Interviewer: The target is a CRISPR-associated protein of the Csx3 family: MKEDVLFELEEKEKYTILSFRMEKNLVPSALYNLSPPNVNTRKGLILNGRGPIWLYAFLVHFYHPTPFLAVYDPRVGAVVIASHVPEFRPGDVLDIYLGEG

The starting binder is a nanobody, numbered sequentially along its chain: AVQLQASGGGFVQPGGSLRLSCAASGFTFSTGTMGWFRQAPGKEREFVSYIQIALDLTYYADSVKGRFTISRDNSKNTVYLQMNSLRAEDTATYYCAKGDRPTRLRGEEDVDYWGQGTQVTVSS

Structure prediction before any mutation:
């Protein structure tokens, strides 16, 4: 089975970066067999990649059990979307550089 | 009351090093951001560096990258700025700053608390 979305994990001491990319334009049926990687659920997660809005929505929902979840926007930084810990809340911006995407 | 005490300024020759310290008191820090701004005579206060406390994320102005290192001591509520390879243009009053949120600390509008300045002078 050919992978439609390629995932790479980078573990940092206090958080994980999950990067993803696609070799081709992605269609919604790719979600039927999408199996995102397991992550350390004791660390916050930063999503980094270019993709359609519904892929991002899927991944945000899938990784909701992490302590905090942020999405990287190269024009802004890593924007916290959800948090289960008091240190972070939606709208906080983690000022990191992960490239243009 | 929250207080930020900056220290470690002084006179140094070009190419020299200094280490600034900023001790926070008045509450226990576990989150938020701390950092440094500087102001040279006749210029506006400008961002230098900050650290996001919970994740130890660091960020630097382009003019100081590779020469300055921000760090913290987990046990002392203190942030440090190690300044190496100092240049005449680094001469300024350096201000410690704190924001309550773990968000970027790049402009004066992001700062919730200011410390007193400490003078750094780089001259032959």
């Amino acid at each position: 089975m050919k992978e439609d979305v390629l995932f790479e994990l980078e573990e940092k001491e206090k958080y994980t970066i999950l990067s993803f990319r696609m070799e081709k334009n992605l269609v919604p049926s790719a979600l039927y067999n999408l199996s995102p990687p397991n992550v350390n659920t004791r660390k916050g997660l930063i999503l980094n990649g270019r993709g359609p809005i519904w892929l991002y929505a899927f991944l945000v929902h899938f990784y909701h059990p992490t302590p905090f979840l942020a999405v990287y926007d190269p024009r802004v930084g890593a924007v916290v979307i959800a948090s289960h810990v008091p240190e972070f809340r939606p709208g906080d911006v983690l000022d990191i550089y992960l490239g243009e995407g | 009351a929250v207080q930020l005490q900056a220290s470690g300024g002084g006179f140094v020759q070009p190419g020299g090093s200094l280490r600034l310290s900023c001790a926070a008191s008045g509450f226990t820090f576990s989150t938020g951001t701390m950092g440094w701004f500087r102001q040279a005579p006749g210029k506006e206060r400008e961002f230098v560096s900050y650290i996001q406390i919970a994740l130890d994320l660091t960020y630097y102005a382009d003019s100081v990258k590779g020469r300055f290192t921000i760090s913290r001591d987990n046990s002392k509520n203190t942030v440090y700025l190690q300044m190496n390879s100092l240049r005449a243009e680094d001469t300024a009053t350096y201000y410690c700053a704190k924001g309550d949120r773990p968000t970027r600390l790049r402009g004066e509008e992001d700062v919730d608390y200011w410390g007193q300045g400490t003078q750094v002078t780089v001259s032959s």

Designer: Every structure and effect discussed here is a computed prediction rather than a measurement.

Interviewer: In the binder's CDR2, Leu57 rests against target Tyr15 and Ile96. Is L57Y predicted to be enhancing, neutral or detrimental?

Designer: Detrimental, so the starting design remains the parent. No reliable pose emerges, leaving no contacts to explain the drop.

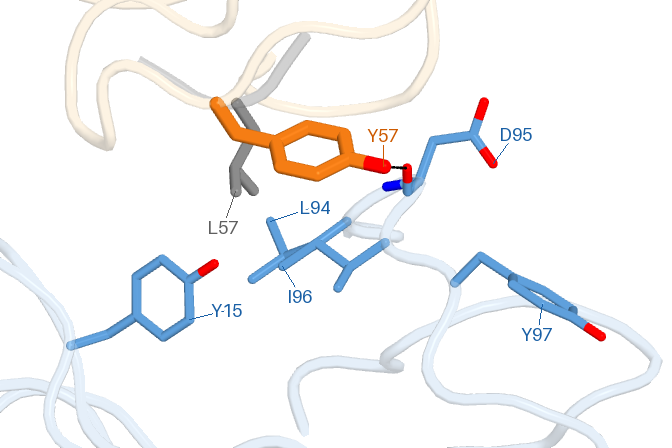
L57Y beside target Tyr15, Asp95 and Ile96, with the old side chain gray, the new one orange and target residues blue. Each close-up shows one of several predicted models, with close polar atoms joined by dashes; the discussion ignores those that don't recur across predictions.

Interviewer: Arg104 in CDR3 forms a salt bridge with target Asp95 and hydrogen-bonds to the backbones of Val76 and Val93. Should R104K be avoided?

Designer: No, it boosts predicted binding and becomes the parent. Lysine keeps the Val76 bond and touches Asp95, without the salt bridge or Val93 bond. Binder Thr103 loses its hydrogen bond, but Thr31 and Gln52 gain bonds to the target backbone, which may outweigh the losses.

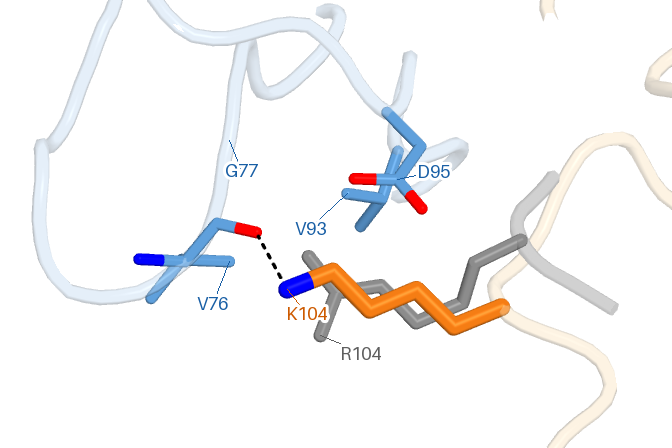
R104K with target Val76, Val93 and Asp95.

Interviewer: Arg101 in CDR3 pairs with target Asp92 while lying against the like-charged Arg89. Would R101E be preferred over the parent?

Designer: No, the parent is predicted to bind better. The variant's placement is uncertain, but an acid here may repel Asp92.

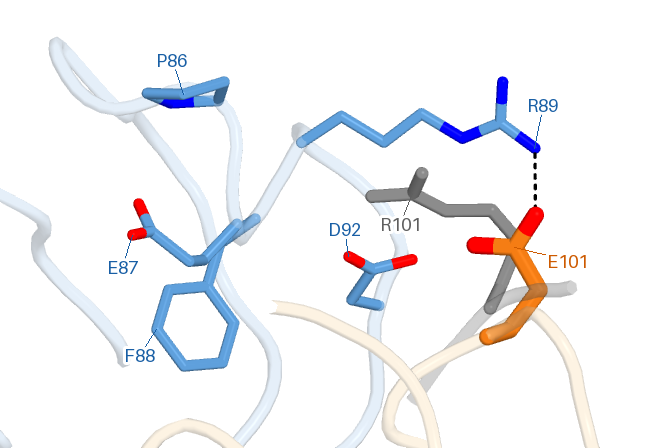
R101E with target Arg89 and Asp92.

Interviewer: Binder Pro102 touches target Phe88 and Asp92 and shares a backbone hydrogen bond with Val93. Might P102Y bind more poorly?

Designer: Yes, far poorer binding is expected, with no dependable pose. Proline's compact, rigid ring may shape CDR3 in a way tyrosine cannot.

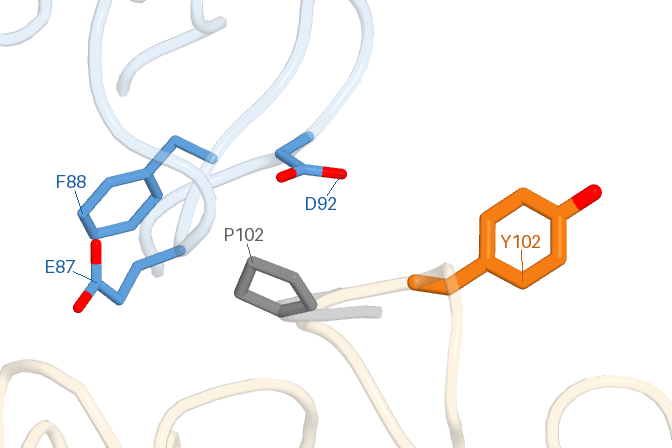
P102Y laid onto the parent's pose, with target Glu87, Phe88 and Asp92.

Interviewer: Thr31 in CDR1 touches target Glu87 and hydrogen-bonds to its backbone. Would T31I bind more weakly or more strongly?

Designer: More strongly, by prediction, so it is carried forward. Isoleucine still touches Glu87 without the hydrogen bond, and binder Gln52 gains contact with target Asp95. These small shifts don't clearly explain the gain.

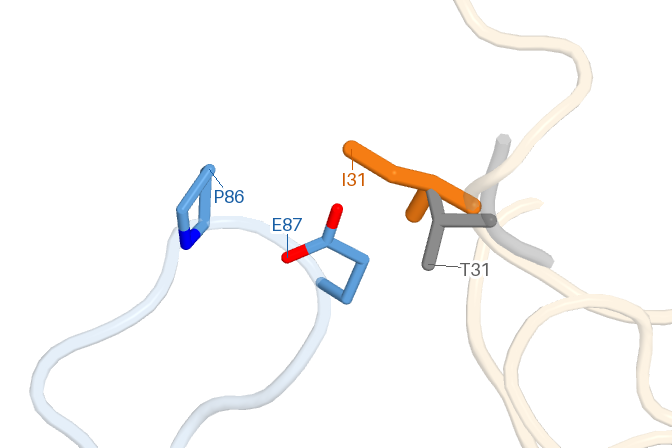
T31I with target Pro86 and Glu87.

Interviewer: Tyr50 in CDR2 lies against target Asp95 and hydrogen-bonds to it. How would you classify Y50F?

Designer: As detrimental to predicted affinity. The ring still meets Asp95, but the hydroxyl and its bond are gone, which is the likely cost. Binder Gln52 also lets go of Asp95, and Leu57 of target Leu94.

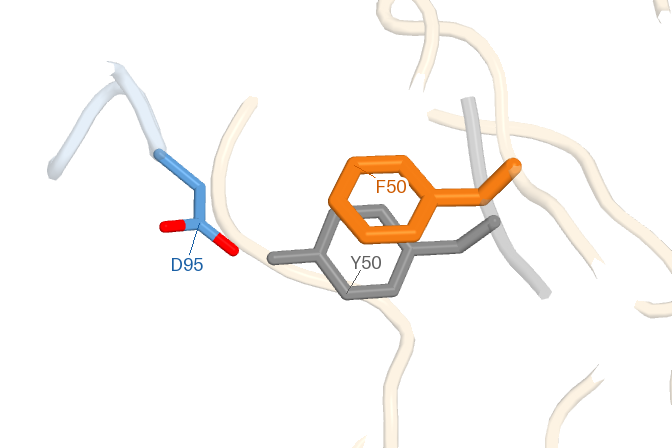
Y50F with target Asp95.

Interviewer: Binder Leu57 now sits against target Leu94 and Ile96. Is L57P an edit to avoid?

Designer: Yes, predicted binding drops sharply. Proline makes no lasting contact, and binder Gln52 loses its bonds to the target backbone. Despite gains elsewhere, proline probably leaves the hydrophobic patch uncovered and distorts CDR2.

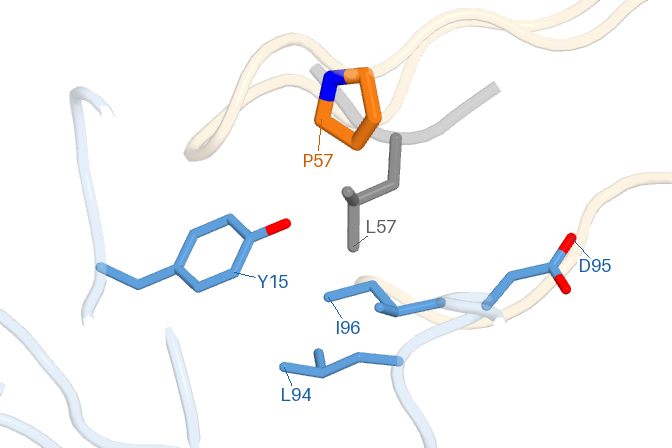
L57P with target Tyr15, Leu94 and Ile96.

Interviewer: Ala54 in CDR2 nestles against target Glu87 and Phe88. Would A54Q be preferable to the parent?

Designer: No, the parent is expected to bind far better. Glutamine touches Glu87 but loses Phe88, and binder Gln52 loses its bonds to target Val93 and Asp95. The spot may be too tight for a long polar side chain.

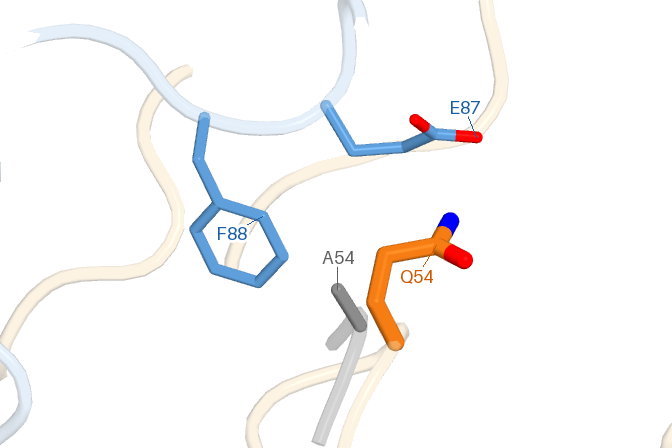
A54Q with target Glu87 and Phe88.

Interviewer: Binder Arg101 still bridges to target Asp92 beside Arg89. Might R101W weaken binding?

Designer: Yes, much weaker binding is predicted, and the design finds no convincing pose. Tryptophan is bulky and uncharged, so losing the salt bridge is a plausible cause, as with glutamate.

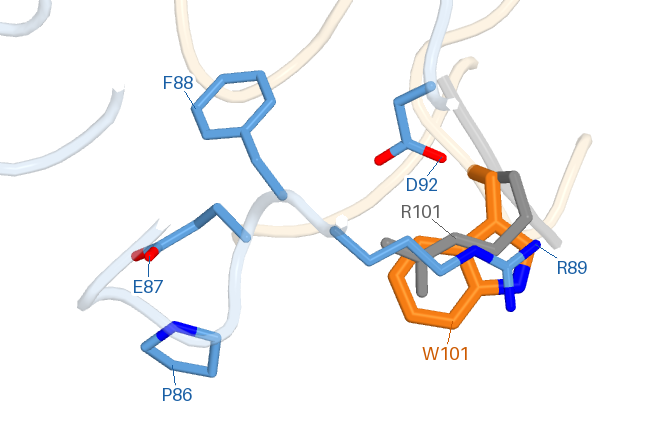
R101W with target Phe88, Arg89 and Asp92.

Interviewer: Thr103 in CDR3 only grazes target Val93. Would T103N make binding weaker or stronger?

Designer: Much stronger in the prediction, making this the parent. Asparagine lies against Val93 and hydrogen-bonds to its backbone, probably because its amide reaches farther than threonine's hydroxyl. Binder Ser30 gains a bond to target Glu87, and Tyr59 one to the Asp95 backbone, while Gln52 gives up its backbone bonds.

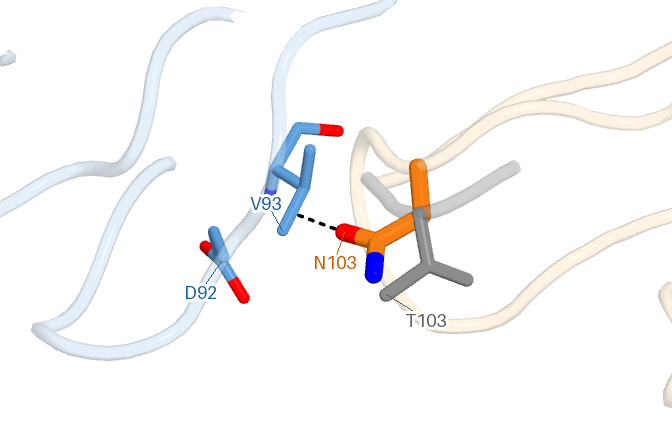
T103N with target Asp92 and Val93.

Interviewer: Binder Tyr50 retains its packing and hydrogen bond with target Asp95. Is Y50S enhancing, neutral or detrimental?

Designer: Strongly detrimental, as modelled. Serine holds no steady contact, and binder Arg106 loses its salt bridge to Asp95. Taken with Y50F, this suggests the site needs both the hydroxyl and the ring that positions it.

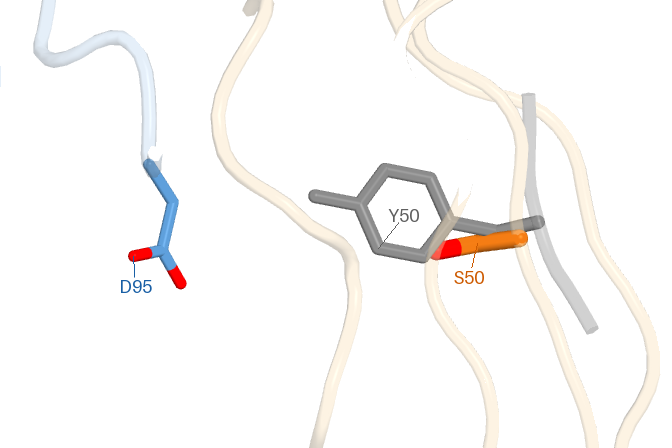
Y50S with target Asp95.

Interviewer: Back at binder Arg101, next to target Arg89 and paired with Asp92, should R101D be avoided?

Designer: Yes, computed binding falls steeply. Aspartate forms a salt bridge with Arg89 but puts its negative charge near Asp92, and CDR1 loses contacts with target Pro86 and Glu87. Pairing with Asp92 seems to matter more than relieving repulsion from Arg89.

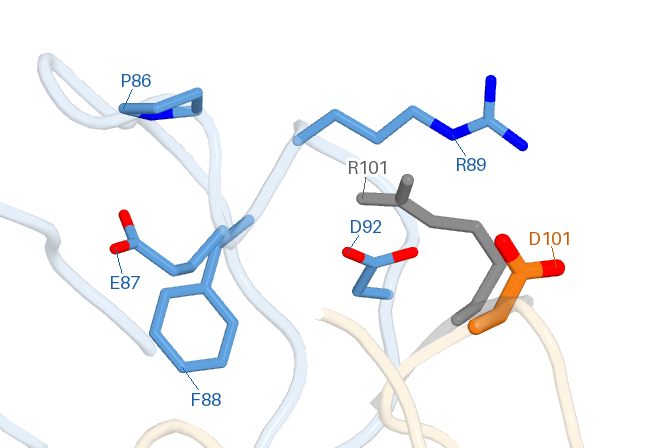
R101D with target Arg89 and Asp92.

Interviewer: Binder Asn103 hydrogen-bonds to the backbone of target Val93. Would N103Q be favored over the parent?

Designer: No, predicted binding is far better for the parent. Glutamine merely brushes Val93, and although binder Gln52 regains its bonds, Ser30 loses target Glu87. The extra methylene probably carries the amide out of position.

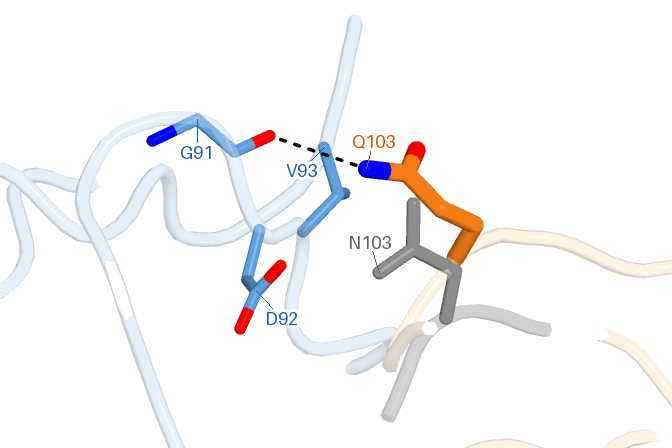
N103Q with target Gly91, Asp92 and Val93.

Interviewer: Leu55 in CDR2 sits among target Lys14, Tyr15, Phe68 and Phe88. Might L55W bind less well?

Designer: Yes, a large loss is expected. There is no trustworthy pose to inspect, but tryptophan may be too big for this largely aromatic pocket.

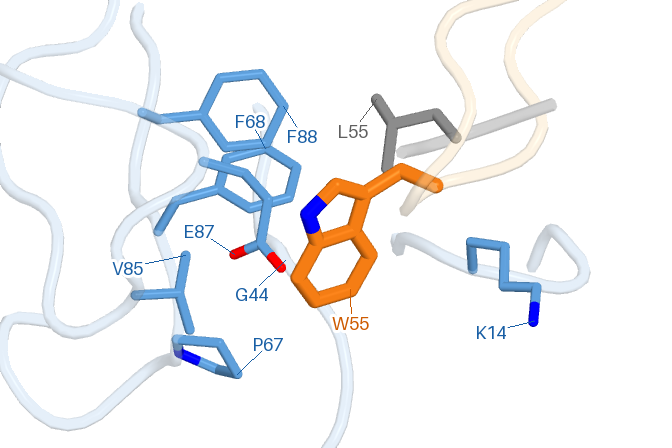
L55W with target Lys14, Phe68 and Phe88.

Interviewer: Binder Ile31 now touches target Pro86 and Glu87. Would I31G be weaker or stronger?

Designer: Probably neither; predicted binding is roughly equal, and the parent stays. Glycine makes no stable contact and binder Ser30 loses Glu87, but binder Asp56 gains a salt bridge with target Lys14, which may compensate.

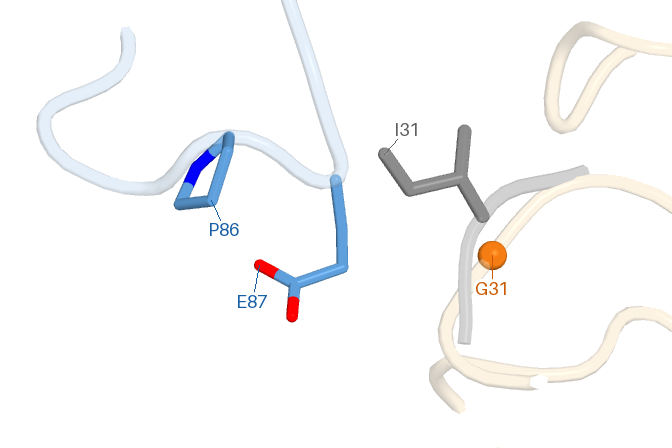
I31G with target Pro86 and Glu87.

Interviewer: From that same Ile31, against target Pro86 and Glu87, how would you classify I31L?

Designer: As highly detrimental to predicted affinity. Leucine keeps Glu87 but loses Pro86, and binder Ser30 again loses its bond. Glycine gives up those contacts harmlessly, so they don't explain the drop. Leucine's different branching may fit awkwardly.

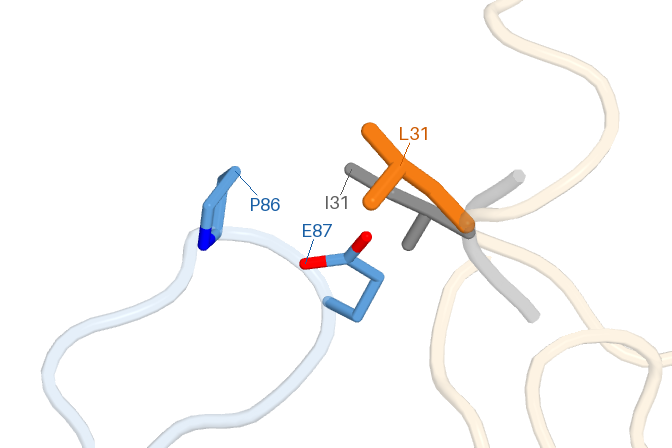
I31L with target Pro86 and Glu87.

Interviewer: Which design is best overall?

Designer: R104K+T31I+T103N, which has a confidently modelled interface and is predicted to bind far better than the start: AVQLQASGGGFVQPGGSLRLSCAASGFTFSIGTMGWFRQAPGKEREFVSYIQIALDLTYYADSVKGRFTISRDNSKNTVYLQMNSLRAEDTATYYCAKGDRPNKLRGEEDVDYWGQGTQVTVSS

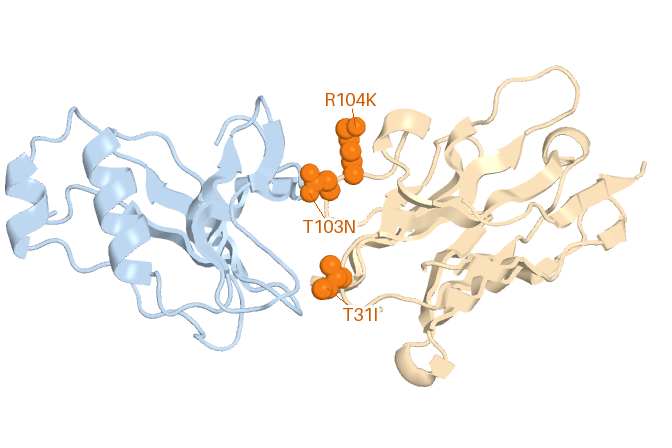
The final complex, with the target pale blue, the binder pale orange and the side chains changed by R104K+T31I+T103N as orange spheres.

Interviewer: What does this target want from a binder?

Designer: The predictions favor well-placed polar partners along the target's stretch from Asp92 to Asp95. Binder Arg101 pairs with Asp92, Asn103 bonds to the Val93 backbone, and Tyr50 offers its hydroxyl to Asp95. Binder Tyr59 and Arg106 also engage Asp95, though no edit tests them, and lysine is preferred to arginine at 104.

They also favor compact nonpolar binder residues, with Ala54, Leu55 and Pro102 around target Phe88, and Leu57 against target Ile96. At binder position 31, isoleucine does better than threonine and much better than leucine, while glycine does about as well as isoleucine.

They disfavor the large aromatics tried at 55, 57, 101 and 102, acids at 101, proline at 57, glutamine at 54 or 103, and stripping Tyr50 of its hydroxyl or ring.